The starting design is an antibody Fv that sits across the strands and helices of a YbaB/EbfC family DNA-binding protein from Clostridia.

Target: MFISMGKLGQQLEELQVDAIKIKVRVVKADSAVELVLNGLQQVQEISFGRGAAALWNKGELAAVIKEAFNEGVLESRRLLRDEVTRKTGITLPHVPGLF

Starting design: VH: QVQLQQSGAELARPGASVKLSCKASGYTSTDQRVNWVKQRTGQGLEWIGEISDNFDKVYYNEKFKGKATLTADKSSSTAYMQLSSLTSEDSAVYFCTRGARKSSVYFANFDYWGQGTLVTVSA VL: QAVVTQESALTTSPGETVTLTCRSSTGAITTADDVNWVQEKPDHLFTGLIGGTSNRFPGVPARFSGSLIGDKAALTITGAQTEDEAIYFCALWDVSTAVFGGGTKLTVL

Backbone model:
């Protein structure tokens, strides 16, 4: 089927709206660090549990947060790719940094 | 063999409080979560909340905030739920059920269930 | 809070394939959602069947499968057996909170 430029623009806007609805909860270090990201990798929530103070005192908290964010980005991309495939039948290529 | 053993039946008067327990055994995973679920006679299930077994995070159904308080004791592998200001609406069977962490982004929830604890609130 | 809707009752026969559905009041259930399926047998005997929409828990018979059909989550029993007579609940997660459906009573005659 041939898609017009106006229809392509509409489909891209719908994909962005769908991506915002995707939510990923990332749990690290026994809930000492939790993140929520959406399908566009925007951070929705950051929360700390009691164990975060121990991580801070050991100089490890920043590393755990970094790990949580990076893992959330990967999962967010995976969920977005899966939803696009389900809706369109098109398997998006894995492009590091983008998908 | 994963088991969730719940405390015995409770009979209480309106306005009182009860504290239910759920003792877990037979698992080796860290970062387990315990969910609490309410079932009134002849009705479906209501999710009450979730607590980690190390007491770090508690999430509640908004409907049960102020009614239910979730706590845990990691050393005894026991989760607790206190129901306060009891009314006849709180008469139900209450279940604990497990959520096991499989990755940073996935918990296998509701896989194992306790036997239930009957709470009866009578005037 | 979302309302999660299931068929109230379904009847099937041994050997038949039956599909139970789970619908959310807030919109389509998608691949990004986390749906659980739980079986209740008499005397409050609850058993988890499926998590993550399609992942069978260990020990659950292969005849149970979870999927998405259109805007709904579905539990399919391929080749139903008499011991499958039970009440089946779905639960839908909204990040850190969950809502159960009303349950489907499955009769196997």
């Amino acid at each position: 089927m041939f898609i017009s430029m106006g229809k392509l623009g509409q489909q891209l806007e719908e994909l962005q709206v769908d991506a915002i609805k995707i939510k990923v909860r990332v749990v690290k270090a026994d809930s000492a660090v939790e993140l929520v990201l959406n399908g566009l990798q925007q951070v929705q929530e950051i929360s700390f549990g009691r164990g975060a103070a121990a991580l801070w005192n050991k100089g490890e908290l920043a590393a755990v947060i970094k790990e949580a964010f990076n893992e959330g980005v990967l999962e967010s991309r995976r969920l977005l790719r899966d939803e696009v495939t389900r809706k369109t039948g098109i398997t998006l290529p894995h492009v590091p940094g983008l998908f | 063999q994963v088991q969730l053993q719940q405390s015995g039946a409770e009979l209480a008067r309106p306005g009182a409080s009860v504290k239910l327990s759920c003792k877990a055994s037979g698992y080796t995973s860290t970062d387990q979560r315990v969910n609490w679920v309410k079932q009134r006679t002849g009705q479906g299930l209501e999710w009450i909340g979730e607590i980690s077994d190390n007491f770090d995070k508690v999430y509640y159904n908004e409907k049960f905030k102020g009614k239910a308080t979730l706590t845990a004791d990691k050393s005894s592998s026991t989760a607790y739920m206190q129901l306060s200001s009891l009314t006849s609406e709180d008469s139900a069977v209450y279940f604990c059920t497990r959520g096991a962490r499989k990755s940073s982004v996935y918990f296998a929830n509701f896989d194992y269930w306790g036997q239930g604890t009957l709470v009866t609130v009578s005037a | 809070q979302a309302v999660v809707t299931q068929e109230s009752a379904l009847t099937t026969s041994p050997g038949e394939t039956v599909t139970l559905t789970c619908r959310s009041s807030t919109g389509a259930i998608t691949t990004a959602d986390d749906v659980n399926w739980v079986q209740e047998k008499p005397d409050h005997l609850f058993t988890g069947l499926i998590g993550g929409t399609s992942n069978r828990f260990p020990g659950v018979p292969a005849r149970f499968s979870g999927s998405l059909i259109g805007d709904k989550a579905a539990l399919t029993i391929t080749g139903a057996q008499t011991e499958d007579e039970a009440i089946y609940f779905c639960a839908l997660w909204d990040v850190s909170t969950a809502v159960f459906g009303g349950g489907t009573k499955l009769t196997v005659l």

Every structure and binding outcome here is a prediction drawn from a modelled interface, and none is measured. Numbering is sequential along each chain. Binder residues are marked heavy or light, and all others belong to the target.

Heavy CDR-H2 faces the loops bearing D30 and R50, while CDR-H3 lies against V26, V27 and the helical E71 and E75. Heavy R33 and heavy E50 form salt bridges with E34 and R25, respectively. Light CDR-L1 rests on L79, E83 and R86, and CDR-L3 covers K23, R25 and V36. Each mutant is compared with the baseline, the best design so far.

With heavy S52I and heavy K57L, predicted affinity decreases sharply. Heavy S52 only grazes S31, whereas heavy K57 lies against it and hydrogen-bonds to S47. Leucine cannot make that side-chain bond, and isoleucine may crowd the loop, but the mutant has no reliable pose in which to check either idea.

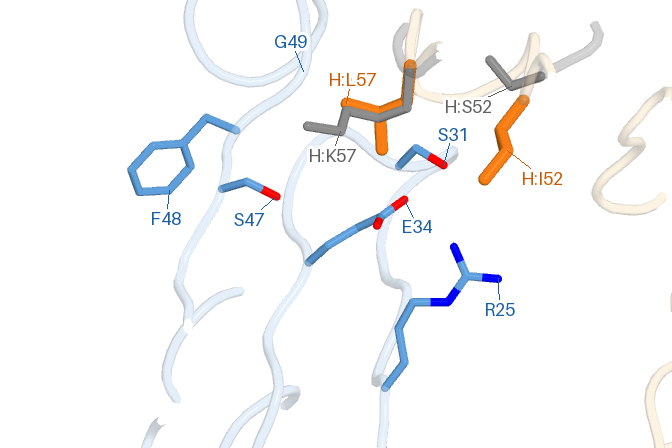
Heavy K57L and heavy S52I overlaid on the earlier pose near S31, E34 and S47, with old side chains gray, new ones orange and target residues blue. In every panel, a dashed line is a polar contact in that particular model; the discussion ignores those that don't recur across predictions.

Heavy R101N with light V95R is predicted to destabilize the complex. Heavy R101 just brushes V27, while light V95 nestles against K23, R25 and V36. The new placement is uncertain, but an arginine there would plausibly be repelled by K23 and R25.

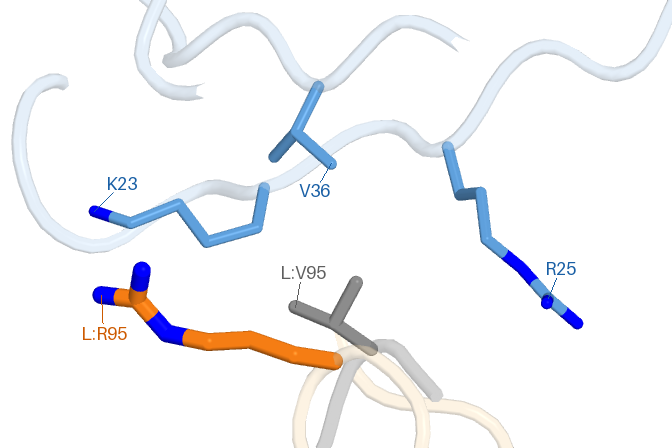
Light V95R beside K23, R25 and V36, overlaid on the earlier pose.

For heavy N54D and heavy R101P, the modelled interface deteriorates badly, leaving no trustworthy pose. Heavy N54 touches D30 and hydrogen-bonds to its backbone, so aspartate would bring like charges together. Proline could separately distort CDR-H3.

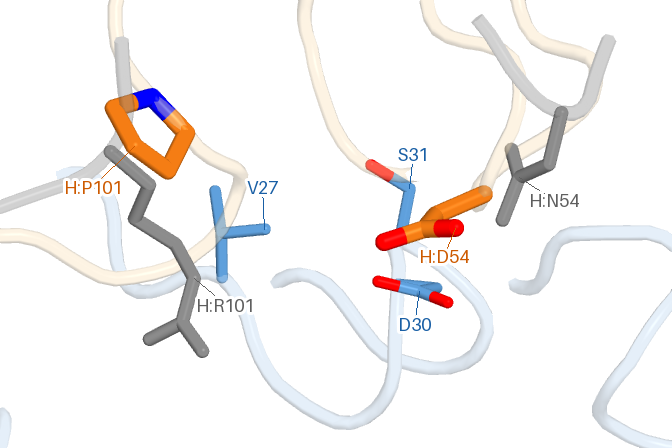
Heavy N54D and heavy R101P on the earlier pose, with V27, D30 and S31.

Pairing heavy F55Y with light S96G greatly reduces predicted binding. Heavy F55 leans on R50, and light S96 on R25. The edits merely add a hydroxyl and remove a small side chain, and with the new pose unresolved, the contacts do not explain so large a loss.

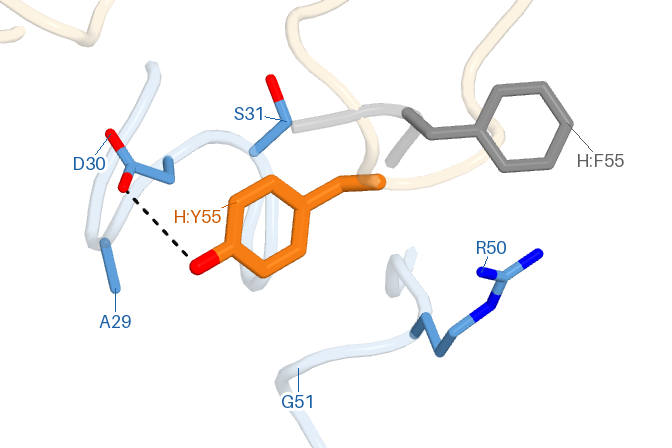
Heavy F55Y with D30, S31 and R50.

Predicted affinity decreases with heavy F107L and light S96P. The original residues rest on V27 and R25, respectively. Leucine may cover V27 less well and proline may reshape CDR-L3, although the mutant cannot be placed with confidence.

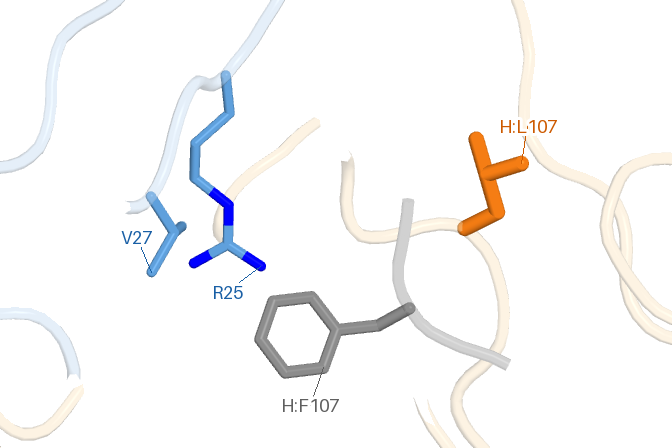
Heavy F107L near R25 and V27, superimposed on the earlier pose.

Heavy T30R and heavy N54F are predicted to destabilize the complex severely. Heavy T30 has no lasting contact to lose, but phenylalanine cannot reproduce the hydrogen bond from heavy N54 to the D30 backbone. Its bulk may also fit this loop poorly; no dependable pose emerges.

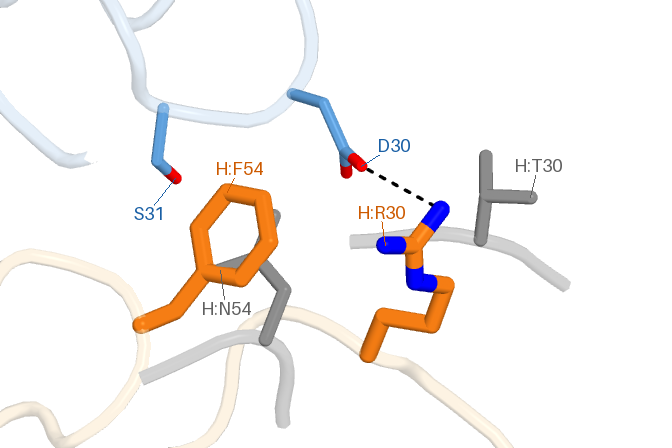
Heavy N54F and heavy T30R with D30 and S31.

In the mutant carrying heavy R33K and heavy Y59W, predicted binding is much reduced. Heavy R33 bridges to E34 and hydrogen-bonds to S31, and heavy Y59 also bonds to E34. The new contacts are undetermined, but lysine's shorter reach and the missing tyrosine hydroxyl could both disrupt this network.

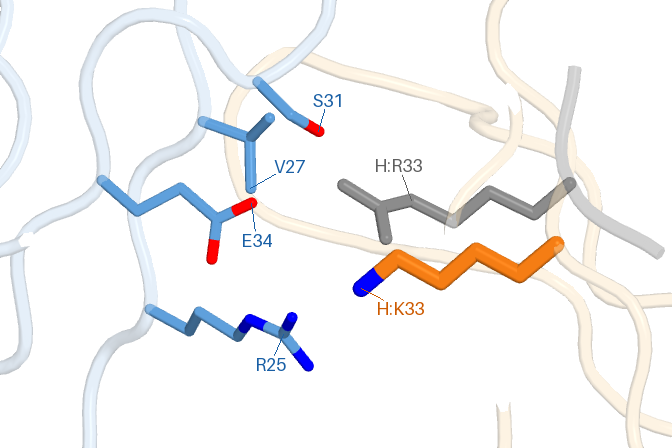
Heavy R33K among R25, V27, S31 and E34.

Heavy E50D with heavy S52L makes the modelled interface deteriorate markedly, and no clear pose remains. Aspartate may be too short to keep the salt bridge from heavy E50 to R25, while leucine adds bulk where serine skims S31.

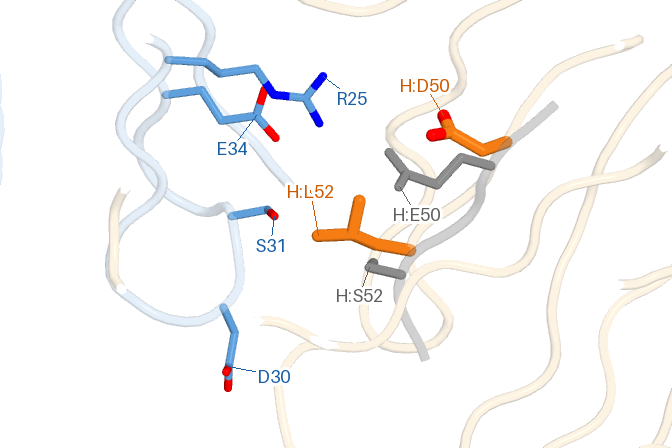
Heavy S52L and heavy E50D with R25, S31 and E34.

Combining heavy S52A and heavy V105D brings a large decrease in predicted affinity. Heavy V105 sits against V26 and E75, so aspartate would put a negative charge between a hydrophobic residue and an acid. That looks costlier than losing a hydroxyl near S31, but the pose is uncertain and the edits are not separated.

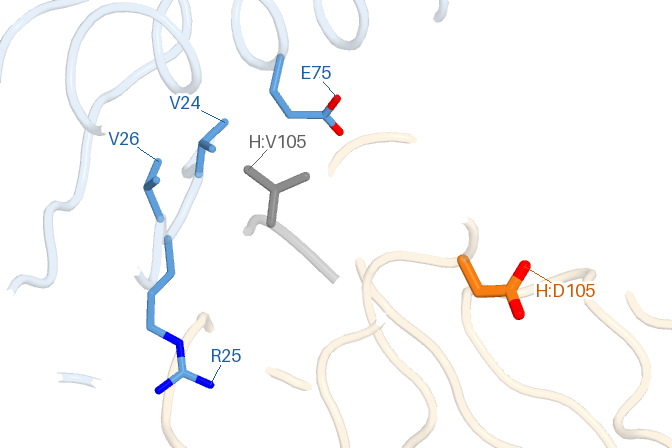
Heavy V105D laid onto the earlier pose beside V24, V26 and E75.

With heavy D31F and light S96I, predicted binding is strongly reduced. The heavy edit removes a charge uncomfortably close to D30, and the light edit enlarges a side chain touching R25. Hydrophobic groups may suit these charged neighbours poorly, though there is no reliable pose to confirm it.

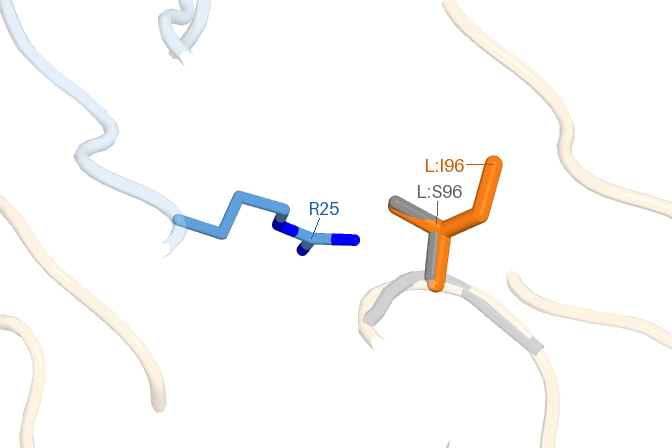
Light S96I next to R25.

Heavy S52V plus light T31D is predicted to destabilize the complex greatly, and the placement becomes ambiguous. Light T31 hydrogen-bonds with E83 and touches R86; aspartate there would probably be repelled by E83. Every replacement of heavy S52, beside S31, has accompanied a large loss, but always alongside another edit. The starting design remains the baseline.

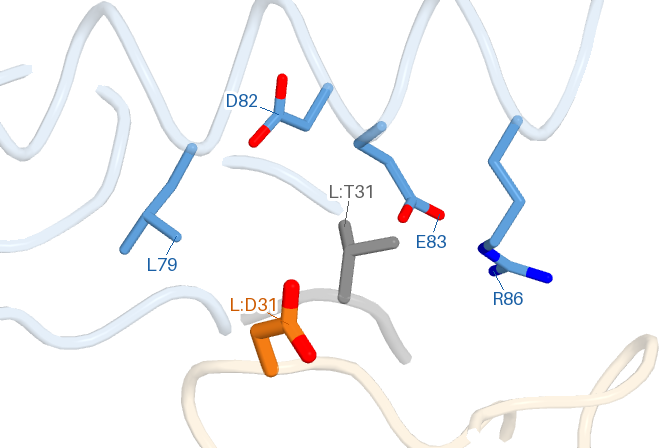
Light T31D with L79, D82, E83 and R86.

With heavy S104G and light D34H, predicted affinity increases sharply. Glycine gives up serine's hydrogen bond to E71 but keeps the backbone pairing with V27. Light H34 bonds to the K23 backbone, where aspartate had no steady partner. Heavy Y106 now lies on R25 and pairs with its backbone, and the light V95 backbone also bonds to R25. Meanwhile, heavy R33 loses its bond to S31, heavy Y59 its bond to E34, and heavy V105 its contact with V26. Glycine's flexibility may let CDR-H3 align with the target strand while histidine secures it farther along, but neither can be credited alone. Both edits enter the baseline.

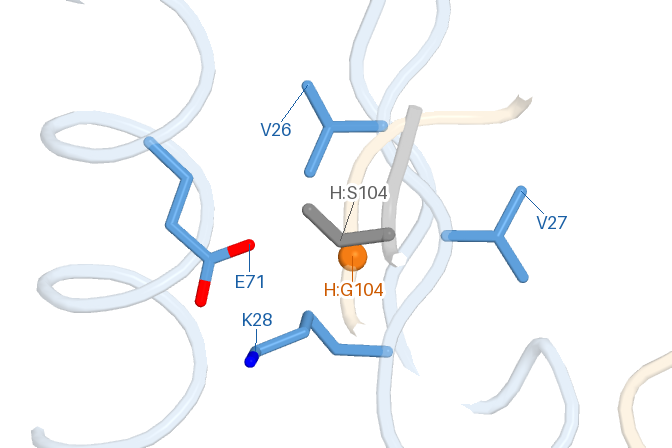
Heavy S104G with V26, V27, K28 and E71.

The modelled interface deteriorates severely with heavy G104F and heavy Y106F. These positions pair with the backbone at V27 and R25, respectively. A ring in place of glycine could push the chains apart, and the tyrosine hydroxyl might matter too; the mutant finds no convincing pose.

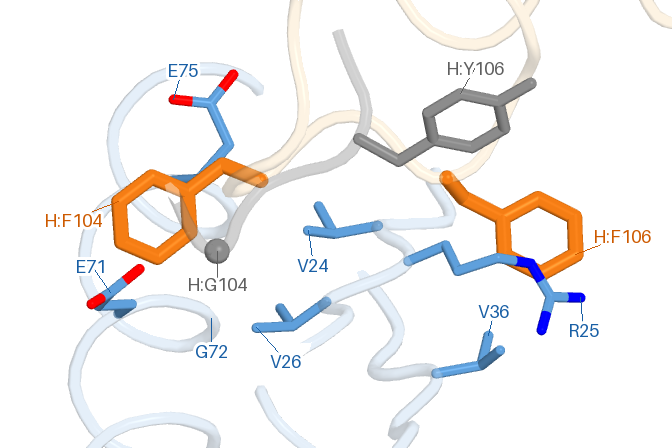
Heavy G104F and heavy Y106F on the earlier pose, near R25, V26, E71 and E75.

Heavy N54D with light H34D greatly reduces predicted binding and leaves the pose undefined. The light reversion removes the histidine that bonds to the K23 backbone. Heavy N54, which touches S31 in this baseline, again becomes an acid near D30, so either edit could be responsible.

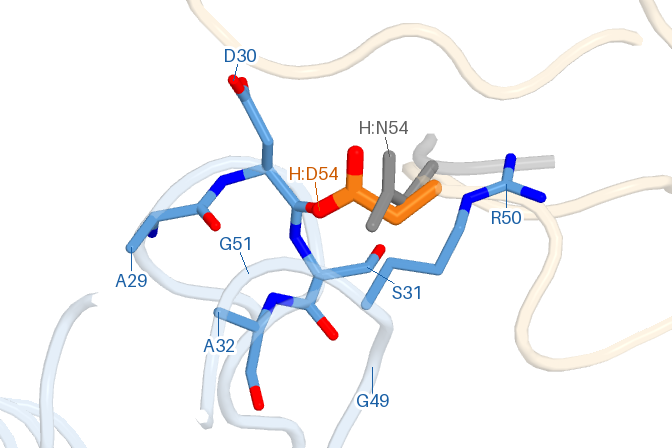
Heavy N54D overlaid on the earlier pose, with D30, S31 and R50.

For heavy R33K and heavy Y106L, predicted affinity decreases steeply. Both original side chains lie against R25, and heavy R33 also bridges to E34. Leucine could in principle retain the backbone bond from heavy Y106 to R25, which suggests that side-chain shape matters at one or both positions, but the new contacts cannot be assigned.

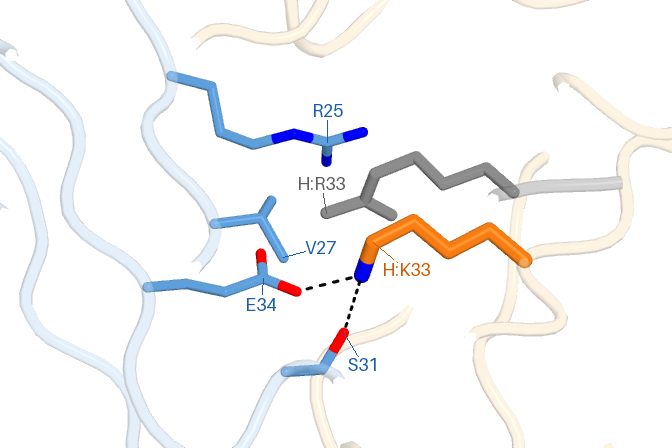
Heavy R33K with R25, V27 and E34.

Heavy N54G and heavy V105I are predicted to stabilize the complex. Glycine exchanges contact with S31 for a backbone pairing with R50. Isoleucine keeps valine's contacts with E71 and E75 and also reaches V24 and V26. Elsewhere, heavy R101 bonds to the V27 backbone and the light G70 backbone to R86, although heavy K57 approaches the like-charged R25. A more pliable CDR-H2 and better filling between strand and helix are both plausible causes, consistent with the losses when acidic or aromatic residues were tried. This mutant becomes the baseline.

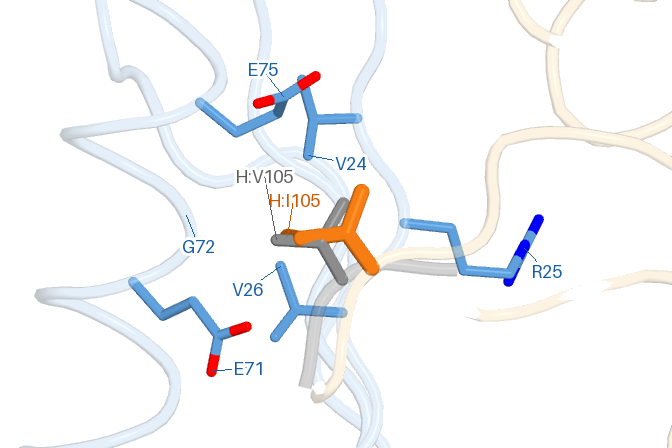
Heavy V105I among V24, V26, E71 and E75.

With heavy F55L and heavy S103T, the modelled interface deteriorates substantially. In this baseline, heavy F55 spreads over S31 through E34 and S47 through G49, whereas leucine reaches only E34. Threonine loses the bond that heavy S103 makes to E71. Heavy K57 also loses its bridge to E34, and both it and heavy R33 ease away from R25. New contacts from heavy Y59 to R25 and light V95 to V24 apparently do not compensate.

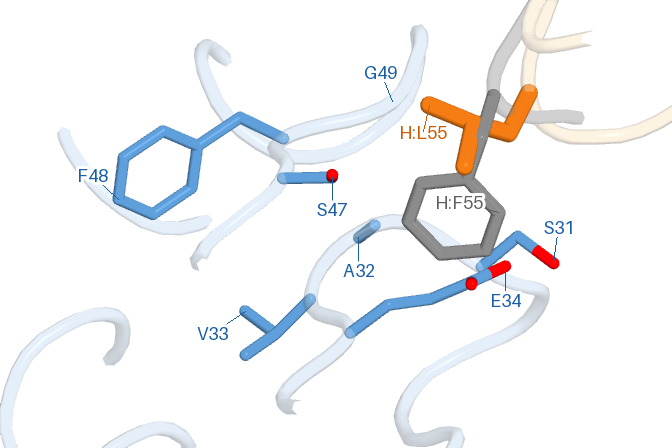
Heavy F55L with S31 through E34 and S47 through G49.

Predicted binding is improved by heavy N109P and light S96R. Light R96 trades serine's hydrogen bond to R25 for a salt bridge with E45, which glycine, proline and isoleucine could not offer. Heavy position 109 has no persistent target contact before or after, so any effect of proline is presumably indirect. Heavy D56 gains a bridge to R50, while packing is lost between heavy R33 and R25, heavy I105 and V24, and heavy Y106 and V27. Both edits are kept.

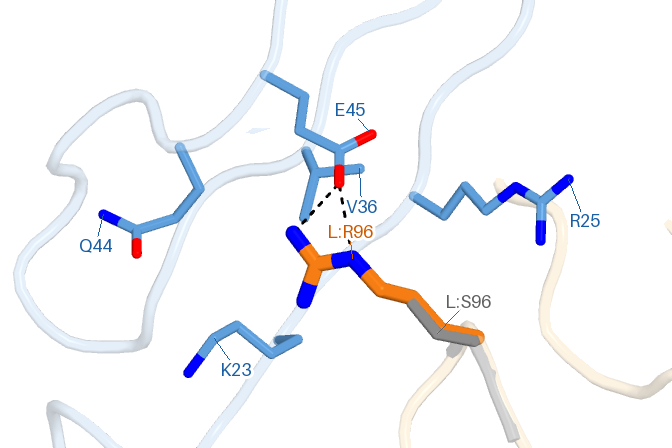
Light S96R with K23, R25, Q44 and E45.

This mutant is the best design overall, with predicted binding greatly improved over the start and a confidently modelled interface. It carries heavy N54G, S104G, V105I and N109P, together with light D34H and S96R.

Final design: VH: QVQLQQSGAELARPGASVKLSCKASGYTSTDQRVNWVKQRTGQGLEWIGEISDGFDKVYYNEKFKGKATLTADKSSSTAYMQLSSLTSEDSAVYFCTRGARKSGIYFAPFDYWGQGTLVTVSA VL: QAVVTQESALTTSPGETVTLTCRSSTGAITTADHVNWVQEKPDHLFTGLIGGTSNRFPGVPARFSGSLIGDKAALTITGAQTEDEAIYFCALWDVRTAVFGGGTKLTVL

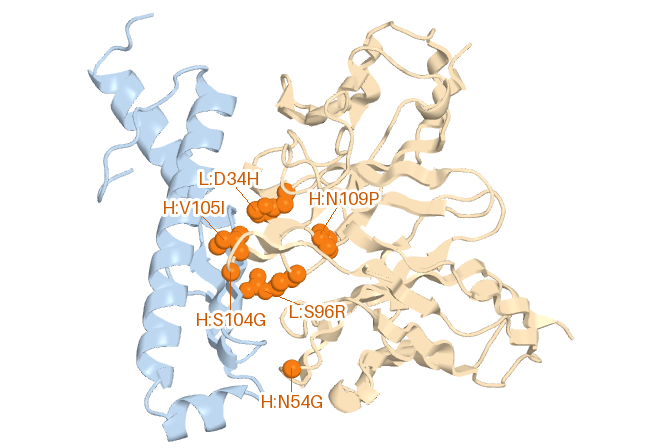
The whole final complex, with the target pale blue, the binder pale orange and side chains that differ from the start as orange spheres.

The predictions favor a binder that engages the backbone of the target strand from K23 to V27. Heavy G104 and heavy Y106 pair with it directly, and light H34 adds a side-chain hydrogen bond. Glycine appears to suit close backbone approaches, both at heavy 104 and at heavy 54 against R50. For packing, the models prefer a branched hydrophobic residue at heavy 105 between V26 and the helix, phenylalanine at heavy 55, and valine at light 95.

Around these, the favored charges are complementary and mostly on long side chains: heavy R33 to E34, heavy E50 to R25, heavy K57 to E34 and E45, and light R96 to E45. Small hydroxyl residues meet the helical acids, heavy S103 at E71 and light T31 at E83.

The predictions argue against new acids near D30, E75 or E83, a positive charge at light 95, bulk at heavy 52, 54 or 104, and shortened salt-bridge partners. Because every mutant carries paired edits, these preferences at individual positions remain inferences.